# A minibinder at the loops of a DUF5615 protein

An isoleucine set between a proline and a histidine marks a surface loop of the target, a bacterial DUF5615 domain-containing protein. Acidic side chains lie near this nonpolar patch, which was the site occupied by a 64-residue minibinder of two helices.

Target sequence: MRLFIDECLSPTFARQLAELGHDAIHPLHGGRRGQLDHTVKDACIAEDRVIVTENVGDFKALLGKEPIHPGLIALPQTGRVQGWALILAALAFLERQGRDPMDALVNHCLEFDETGKPRLHPLFAPD

Starting binder: MAKLEKILSDFRDWLKAQLKQIGKYVEARSKHRKGRRESIEEVLERILRFLLKRFERRIEEAAA

Here is the predicted structure of the unmutated complex.
């Protein structure tokens, strides 16, 4: 998959995803400040990257205004160890859908319910 | 030759599935919009540009 790991998440997630064969990036570094969320959204649409974030509301609003986007993986705020486990669960769920994970996520959001079960749904911002 | 026929068939099936998914989304989005309207031409151009980039990447990976 092609992934963008949000600034608030651990940069090790991008490295670990690369070890699994994914194209994952994190805005980790030096001389670069955190970009505004709309700048991140535009770059990810242009580069065809799924956004992985804990800041769900902001990215839902921004992506939901777009007629086409690569999608969003929304994580609950649970810390690094649990966050990595949820990323792995999200990838496993998408791979079990019988289609390319990148295709399944077009205009969609993957979230986790109260029991930790992954849910994939259309993402649009009505308001 | 069989490889080319398979690639074209897979692309057709992929495109049909993607257009169906995108069409459902655009319809749902239009029912819930409060604000500005985009022209159908602008929406179609953005969708086609997105799908073309994905198709080009799939071709490059298959050729590698």
């Amino acid at each position: 998959m092609r992934l963008f790991i949000d600034e608030c998440l651990s940069p090790t997630f991008a490295r670990q995803l690369a070890e699994l064969g994914h194209d994952a990036i994190h805005p980790l570094h030096g001389g670069r400040r955190g970009q505004l969320d709309h700048t991140v959204k535009d770059a990810c649409i242009a580069e065809d990257r799924v956004i992985v974030t804990e800041n769900v509301g902001d990215f839902k609003a921004l992506l939901g205004k777009e007629p086409i986007h690569p999608g969003l993986i929304a994580l609950p705020q649970t810390g690094r160890v649990q966050g990595w486990a949820l990323i792995l669960a999200a990838l496993a769920f998408l791979e079990r859908q019988g289609r390319d994970p990148m295709d399944a996520l077009v205009n969609h959001c993957l979230e986790f319910d109260e029991t930790g079960k992954p849910r994939l749904h259309p993402l649009f911002a009505p308001d | 030759m069989a490889k080319l026929e398979k690639i074209l068939s897979d692309f057709r099936d992929w495109l049909k599935a993607q257009l169906k998914q995108i069409g459902k989304y655009v319809e749902a989005r239009s029912k819930h919009r409060k604000g500005r309207r985009e022209s159908i031409e602008e929406v179609l151009e953005r969708i086609l540009r997105f799908l073309l980039k994905r198709f080009e990447r799939r071709i490059e990976e298959a050729a590698a």

All structures and outcomes described here were computed, not measured.

In the starting model, the binder's Ile22, Ile47 and Phe50 gathered around that isoleucine, target Ile68. Binder Tyr25 lay against target Pro67, while arginines along binder helix 2 paired with target Glu66, Asp48 and Asp103. Every mutation below was made in the binder.

## 1. Arg54→Phe

Arg54→Phe amounted to a downgrade in predicted binding and was not kept. On helix 2, the arginine had formed salt bridges with target Asp48 and Asp103 and a hydrogen bond to the backbone of target Met102. The mutant could not be placed reliably, so its contacts were unknown. A phenyl ring offers neither a charge nor a hydrogen-bond donor, which plausibly accounted for the loss.

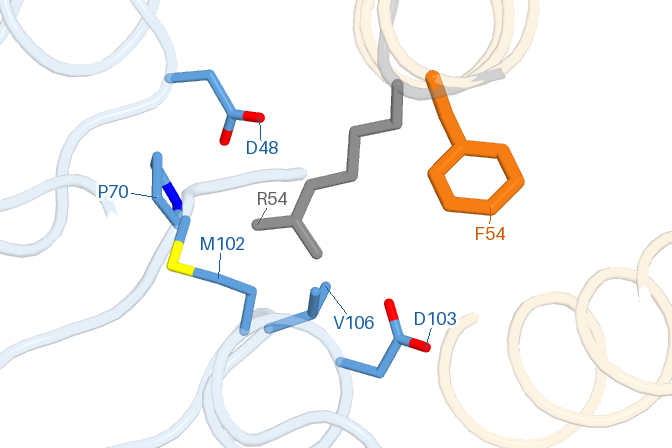
Arg54→Phe overlaid on the earlier pose, with the old side chain in gray, the new one in orange, and target residues including Asp48, Met102 and Asp103 in blue. These views use one predicted model apiece and draw its polar contacts as dashes; the text goes by what most predictions agree on, which may be fewer bonds.

## 2. Tyr25→Phe and Arg54→Lys

Against the target, this mutant performed worse in the model than the starting design. Tyr25, on helix 1, had hydrogen-bonded to the target backbone at Gly64, Glu66 and Leu123. The binder now adopted a different pose, with Phe25 against target Ile68, His69, Pro70 and Val106, and Lys54 without a lasting partner. Either the missing hydroxyl or the missing guanidinium group could have released the original arrangement.

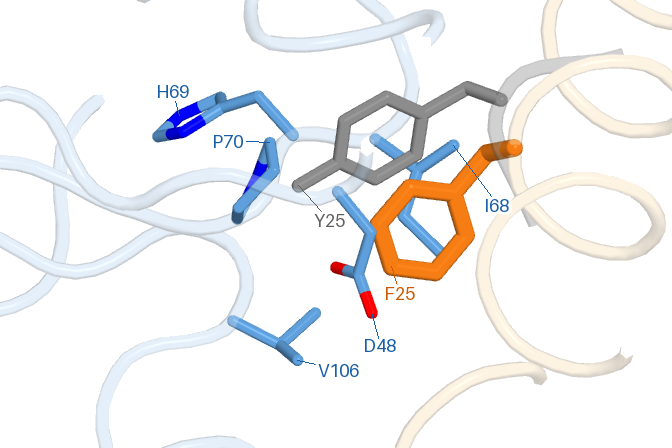
Tyr25→Phe near target Ile68, His69, Pro70 and Val106, with the old binder overlaid on the new pose.

## 3. Arg29→Lys and Arg54→Leu

For this mutant, predicted binding deteriorated sharply, and no dependable pose emerged. Arg29, on helix 1, had hydrogen-bonded to the backbone of target Lys65 and rested against target Glu66 and Pro67. Lysine preserved its charge, whereas leucine at 54 could form no salt bridges. That made leucine the likelier cause, although the two mutations were not separated.

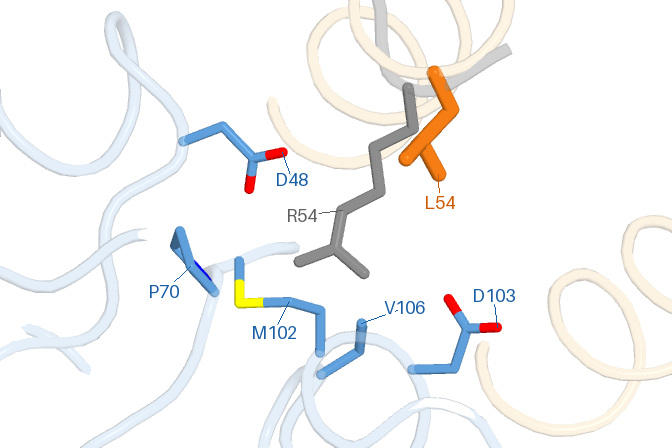
Arg54→Leu overlaid on the earlier pose, near target Asp48, Met102 and Asp103.

## 4. Arg33→Leu and Arg54→Met

The computed verdict on this pair was a large regression from the starting design. Arg33, in the binder's loop, had made no persistent contact with the target, and the mutant's placement was uncertain. Methionine is long and flexible like arginine but uncharged, so the result suggested that reach alone did not suffice at position 54.

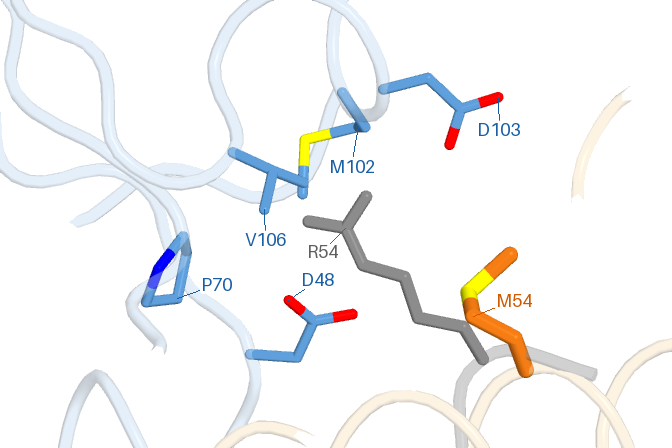
Arg54→Met overlaid on the earlier pose, near target Asp48, Met102 and Asp103.

## 5. Ile47→Val

The Ile47→Val mutant was expected to bind about as well as the starting design, which was retained. On helix 2, isoleucine had touched target Ile68, and in a shifted pose the smaller valine met target Pro67 as well. Elsewhere, binder Trp14 gained contact with target Val106, while binder Gln21 lost a hydrogen bond to target Arg99. These and other exchanges apparently cancelled out.

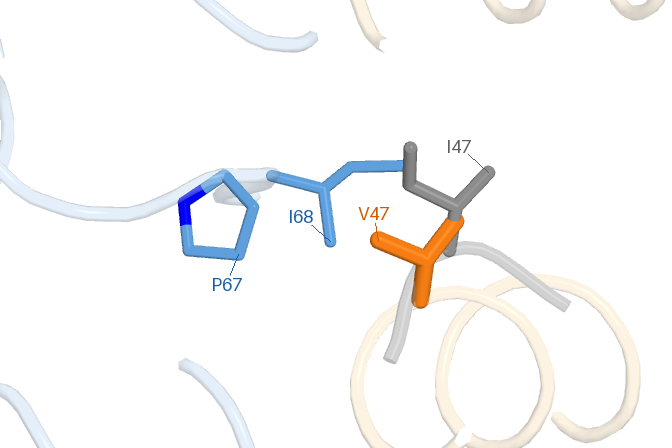
Ile47→Val beside target Pro67 and Ile68.

## 6. Ala28→Tyr, His32→Ile, Lys53→Trp and Arg54→Trp

These mutations amounted to a severe downgrade in predicted binding. Binder Ala28 and His32 had leaned on target Phe124, and Lys53 had donated a hydrogen bond to the backbone of target Ala46. The mutant found no trustworthy pose. Added bulk may have contributed, as may the loss of positive charge facing the target's aspartates.

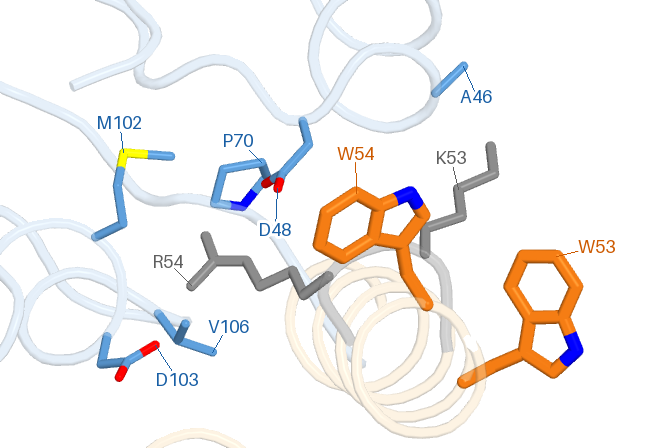
Arg54→Trp and Lys53→Trp overlaid on the earlier pose, near target Ala46, Asp48 and Asp103.

## 7. Trp14→Phe, Gln21→Asn, Gly23→Ala and His32→Lys

In the model, this mutant performed better than the starting design and became the best design so far. On helix 1, Phe14 traded tryptophan's hydrogen bond to target Asp103 for packing against Asp103 and Val106. Asn21 only grazed target Asn107, giving up glutamine's hydrogen bonds to target Arg99, His108 and the nearby backbone. In the loop, residue 32 moved from target Phe124 and Pro126 to Asp127.

The pose shifted, bringing binder Ile47 onto target Pro67 and binder Leu51 onto target Ile68, while binder Ile22 lost its contacts. Ala23, like the glycine, lay outside the interface but may have steadied the helix. No single mutation could be credited.

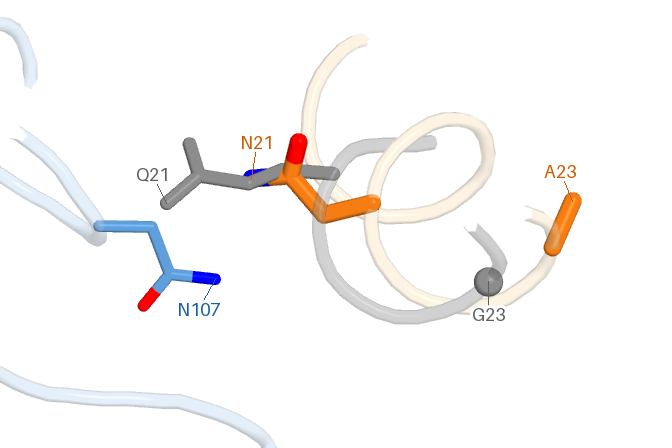
Gln21→Asn and Gly23→Ala with target Asn107, the old binder overlaid on the new pose.

## 8. Asn21→Val and Ile47→Leu

For this mutant, modelled binding deteriorated greatly, and the pose became uncertain. Asn21 had only brushed target Asn107, whereas Ile47 had sat against target Pro67 and Ile68. Leucine's different branching may have fitted that loop poorly, or valine may have been ill suited to position 21.

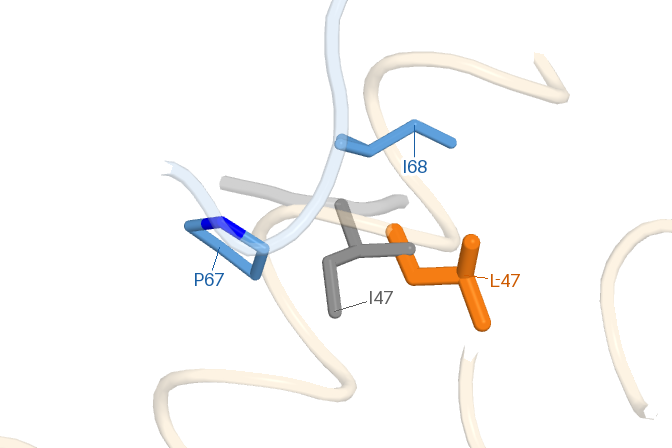
Ile47→Leu with target Pro67 and Ile68.

## 9. Gln18→Arg, Tyr25→Phe, Arg46→Lys and Ile47→Val

The computed result here was a regression from the best design so far. Gln18, on helix 1, had lightly touched target Ile68 and Val106. Arginine gained a hydrogen bond to the backbone of target Asp103 but approached the like charge of target Arg99. Phe25 stayed on target Pro67 and Phe124, exchanging Pro126 for Lys65 and Glu66. Lys46 preserved the salt bridge to target Glu66, and Val47 kept isoleucine's partners. Charge repulsion and the lost tyrosine hydroxyl were both possible causes.

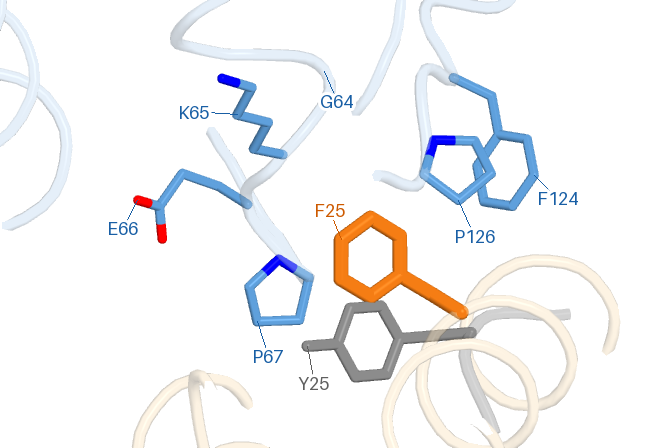
Tyr25→Phe among target Lys65, Glu66, Pro67, Phe124 and Pro126.

## 10. Ile47→Val

This time Ile47→Val was predicted to bind more avidly than the best design so far, and it was carried forward. Valine met target Pro67 and Ile68 just as isoleucine had, and binder Tyr25 gained contact with target Glu66. The same mutation had been neutral in mutant 5, so its value depended on its surroundings. Perhaps the smaller side chain allowed a closer fit once the mutations of mutant 7 were present.

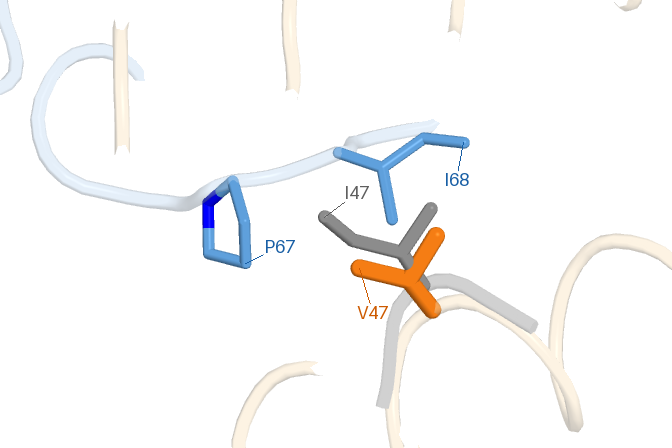
Ile47→Val against target Pro67 and Ile68.

## 11. Arg46→Ser and Lys53→Arg

This pair on helix 2 amounted to a downgrade in expected binding. Arg46 had formed a salt bridge with target Glu66 and lain along Pro67, whereas the short, neutral serine scarcely reached target Pro67 and Ile68. Arg53 kept lysine's hydrogen bond to the backbone of target Ala46, leaving the lost salt bridge as the more probable cause.

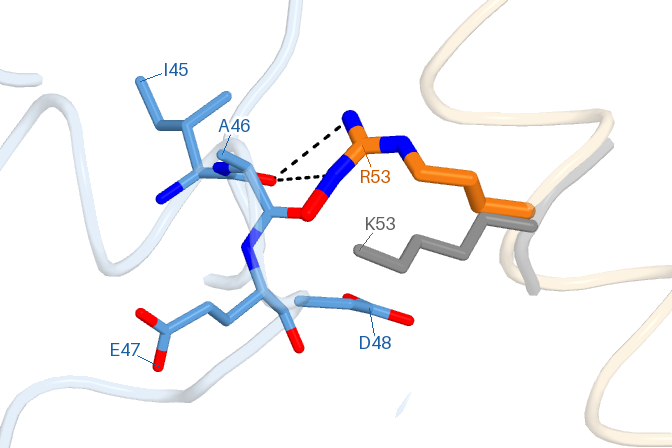
Lys53→Arg beside target Ile45, Ala46, Glu47 and Asp48.

## 12. Lys53→Arg and Glu61→Arg

Against the target, this mutant was computed to perform on par with the best design so far, and it was not kept. Arg53 again bonded to the backbone of target Ala46, whose carbonyl can accept a hydrogen bond from either basic side chain. Position 61, near the end of helix 2, made no lasting target contact with either charge.

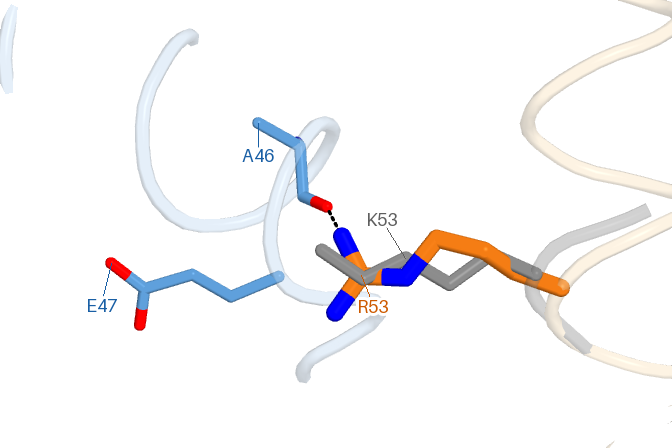
Lys53→Arg beside target Ala46 and Glu47.

## 13. Leu51→Phe and Arg57→Ser

For this helix 2 mutant, predicted binding deteriorated sharply. Phe51 touched target Ile68 as leucine had. Ser57 lost contact with the target, giving up a salt bridge to Asp48 along with an approach to the like-charged target Arg2. Binder Lys53 also lost its backbone hydrogen bond and moved toward target Glu47 and Arg2. The salt bridge may have been worth more than the repulsion cost, although crowding by Phe51 could not be excluded.

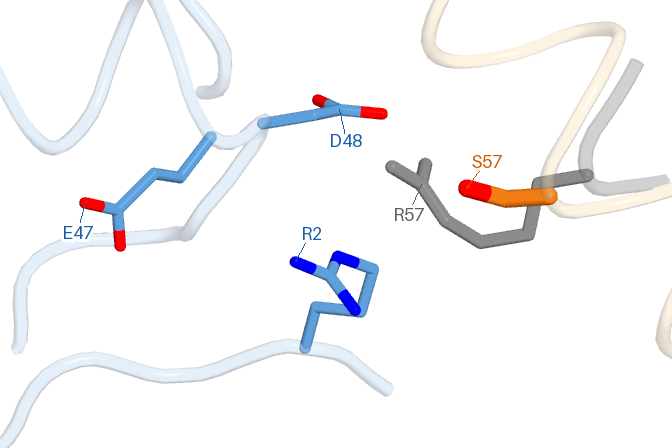
Arg57→Ser with target Arg2, Glu47 and Asp48.

## 14. Ala28→Lys and Arg58→Lys

The computed verdict was an improvement on the best design so far, and both mutations were kept. On helix 1, Lys28 retained alanine's contacts with target Pro126 and Asp127 and added a hydrogen bond to the Pro126 backbone. On helix 2, Lys58 lost arginine's packing against target Asp100 but preserved the salt bridges to Asp100 and Asp103. A long cationic side chain plausibly suited the target's acidic end, though neither mutation was tested alone.

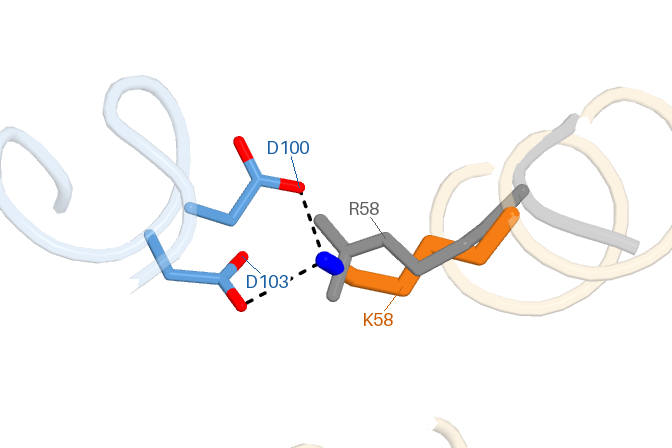
Arg58→Lys facing target Asp100 and Asp103.

## 15. Ile22→Leu and Lys53→Arg

This mutant was expected to bind more avidly than the best design so far, and took its place. Neither side chain at 22 made a stable target contact, and Arg53 maintained the bond to the backbone of target Ala46. Binder Gln18, however, settled against target Ile68 and Val106. Since Arg53 had brought no evident gain in mutant 12, leucine may have helped by stabilizing helix 1, but the mutated residues' own contacts did not explain the result.

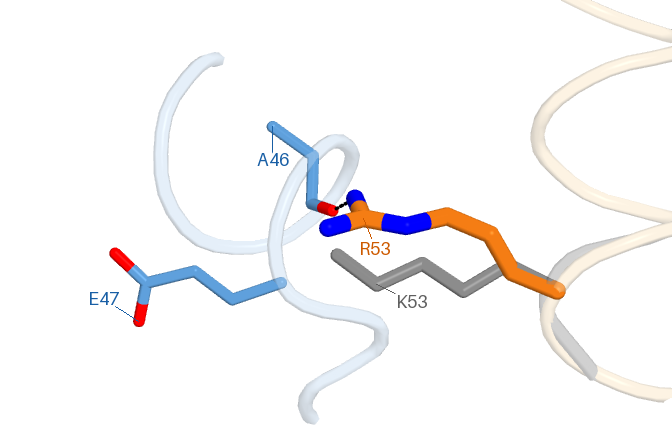
Lys53→Arg near target Ala46 and Glu47.

## 16. Ala17→Lys and Arg29→Lys

These helix 1 mutations were neutral for predicted binding and were not kept. In the best design so far, neither position had engaged the target consistently. Lys17 came near the like charge of target Arg99, and Lys29 skimmed target Asp127. Both encounters were presumably too peripheral to matter, or offset each other.

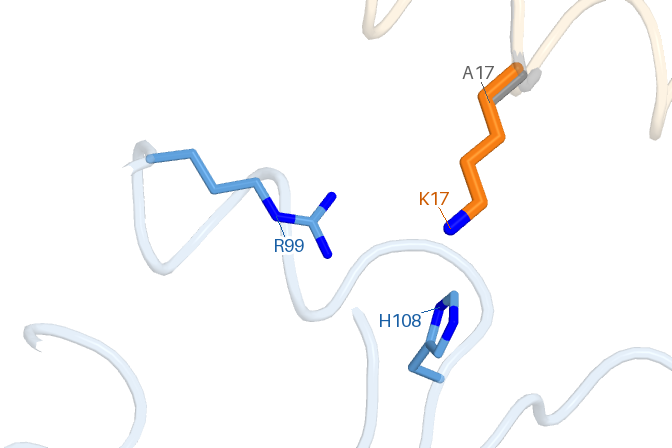
Ala17→Lys near target Arg99 and His108.

## 17. Asn21→Arg, Tyr25→Leu, Val47→Phe and Phe50→Pro

In the model, this mutant performed far worse than the best design so far. Phe50 had covered target Asp48, Ile68, His69, Pro70 and Val106, whereas proline reached only Ile68 and may also have distorted helix 2. Leu25 held target Pro67 but lost Glu66 and Pro126. Arg21 stayed on target Phe124, and Phe47 on target Pro67 and Ile68. A new salt bridge from binder Lys28 to target Asp127 evidently did not compensate for the thinner packing, which also affected binder Gln18 and Lys24.

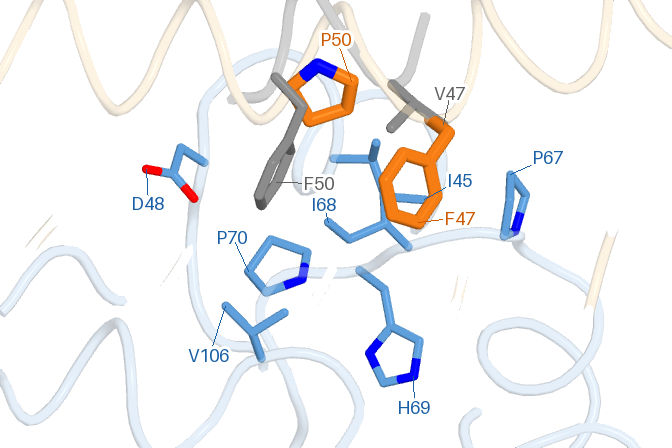
Phe50→Pro and Val47→Phe with target Asp48, Pro67, Ile68, His69, Pro70 and Val106.

## The final design

Mutant 15 was the best overall, with predicted binding far better than that of the starting design. It carried Trp14→Phe, Gln21→Asn, Ile22→Leu, Gly23→Ala, Ala28→Lys, His32→Lys, Ile47→Val, Lys53→Arg and Arg58→Lys, and its interface was modelled with confidence.

Final binder: MAKLEKILSDFRDFLKAQLKNLAKYVEKRSKKRKGRRESIEEVLERVLRFLLRRFERKIEEAAA

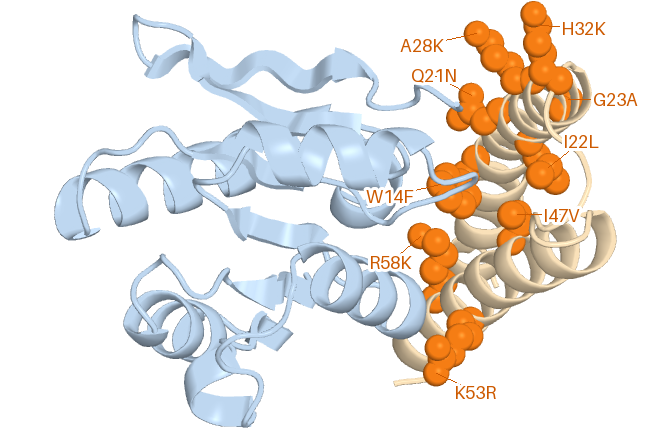
The final complex, with the target in pale blue, the binder in pale orange, and side chains that differ from the start as orange spheres.

## What the predictions favored

The predictions favored a nonpolar cover for the target loop from Pro67 to Pro70 and the neighboring Val106. The binder supplied aromatic rings at Tyr25 and Phe50, compact aliphatic groups at Val43, Val47 and Leu51, and further packing from Phe14 and Gln18. Valine at 47 was the only gain traced to a single mutation, and it depended on the surrounding sequence.

Around that patch, the models favored basic side chains opposite the target's acids: binder Arg46 at target Glu66, Arg54 at Asp48 and Asp103, Arg57 at Asp48, and Lys58 at Asp100 and Asp103. Either lysine or arginine at binder position 53 reached the backbone of target Ala46, and binder Lys28 lay against target Pro126.

The clearest change to avoid was replacing binder Arg54, since every mutant lacking it fared worse, even the one with lysine. Serine at 46 or 57, proline at 50, leucine or phenylalanine at 47, phenylalanine at 51 and replacements for Tyr25 also accompanied predicted losses, though always alongside other mutations.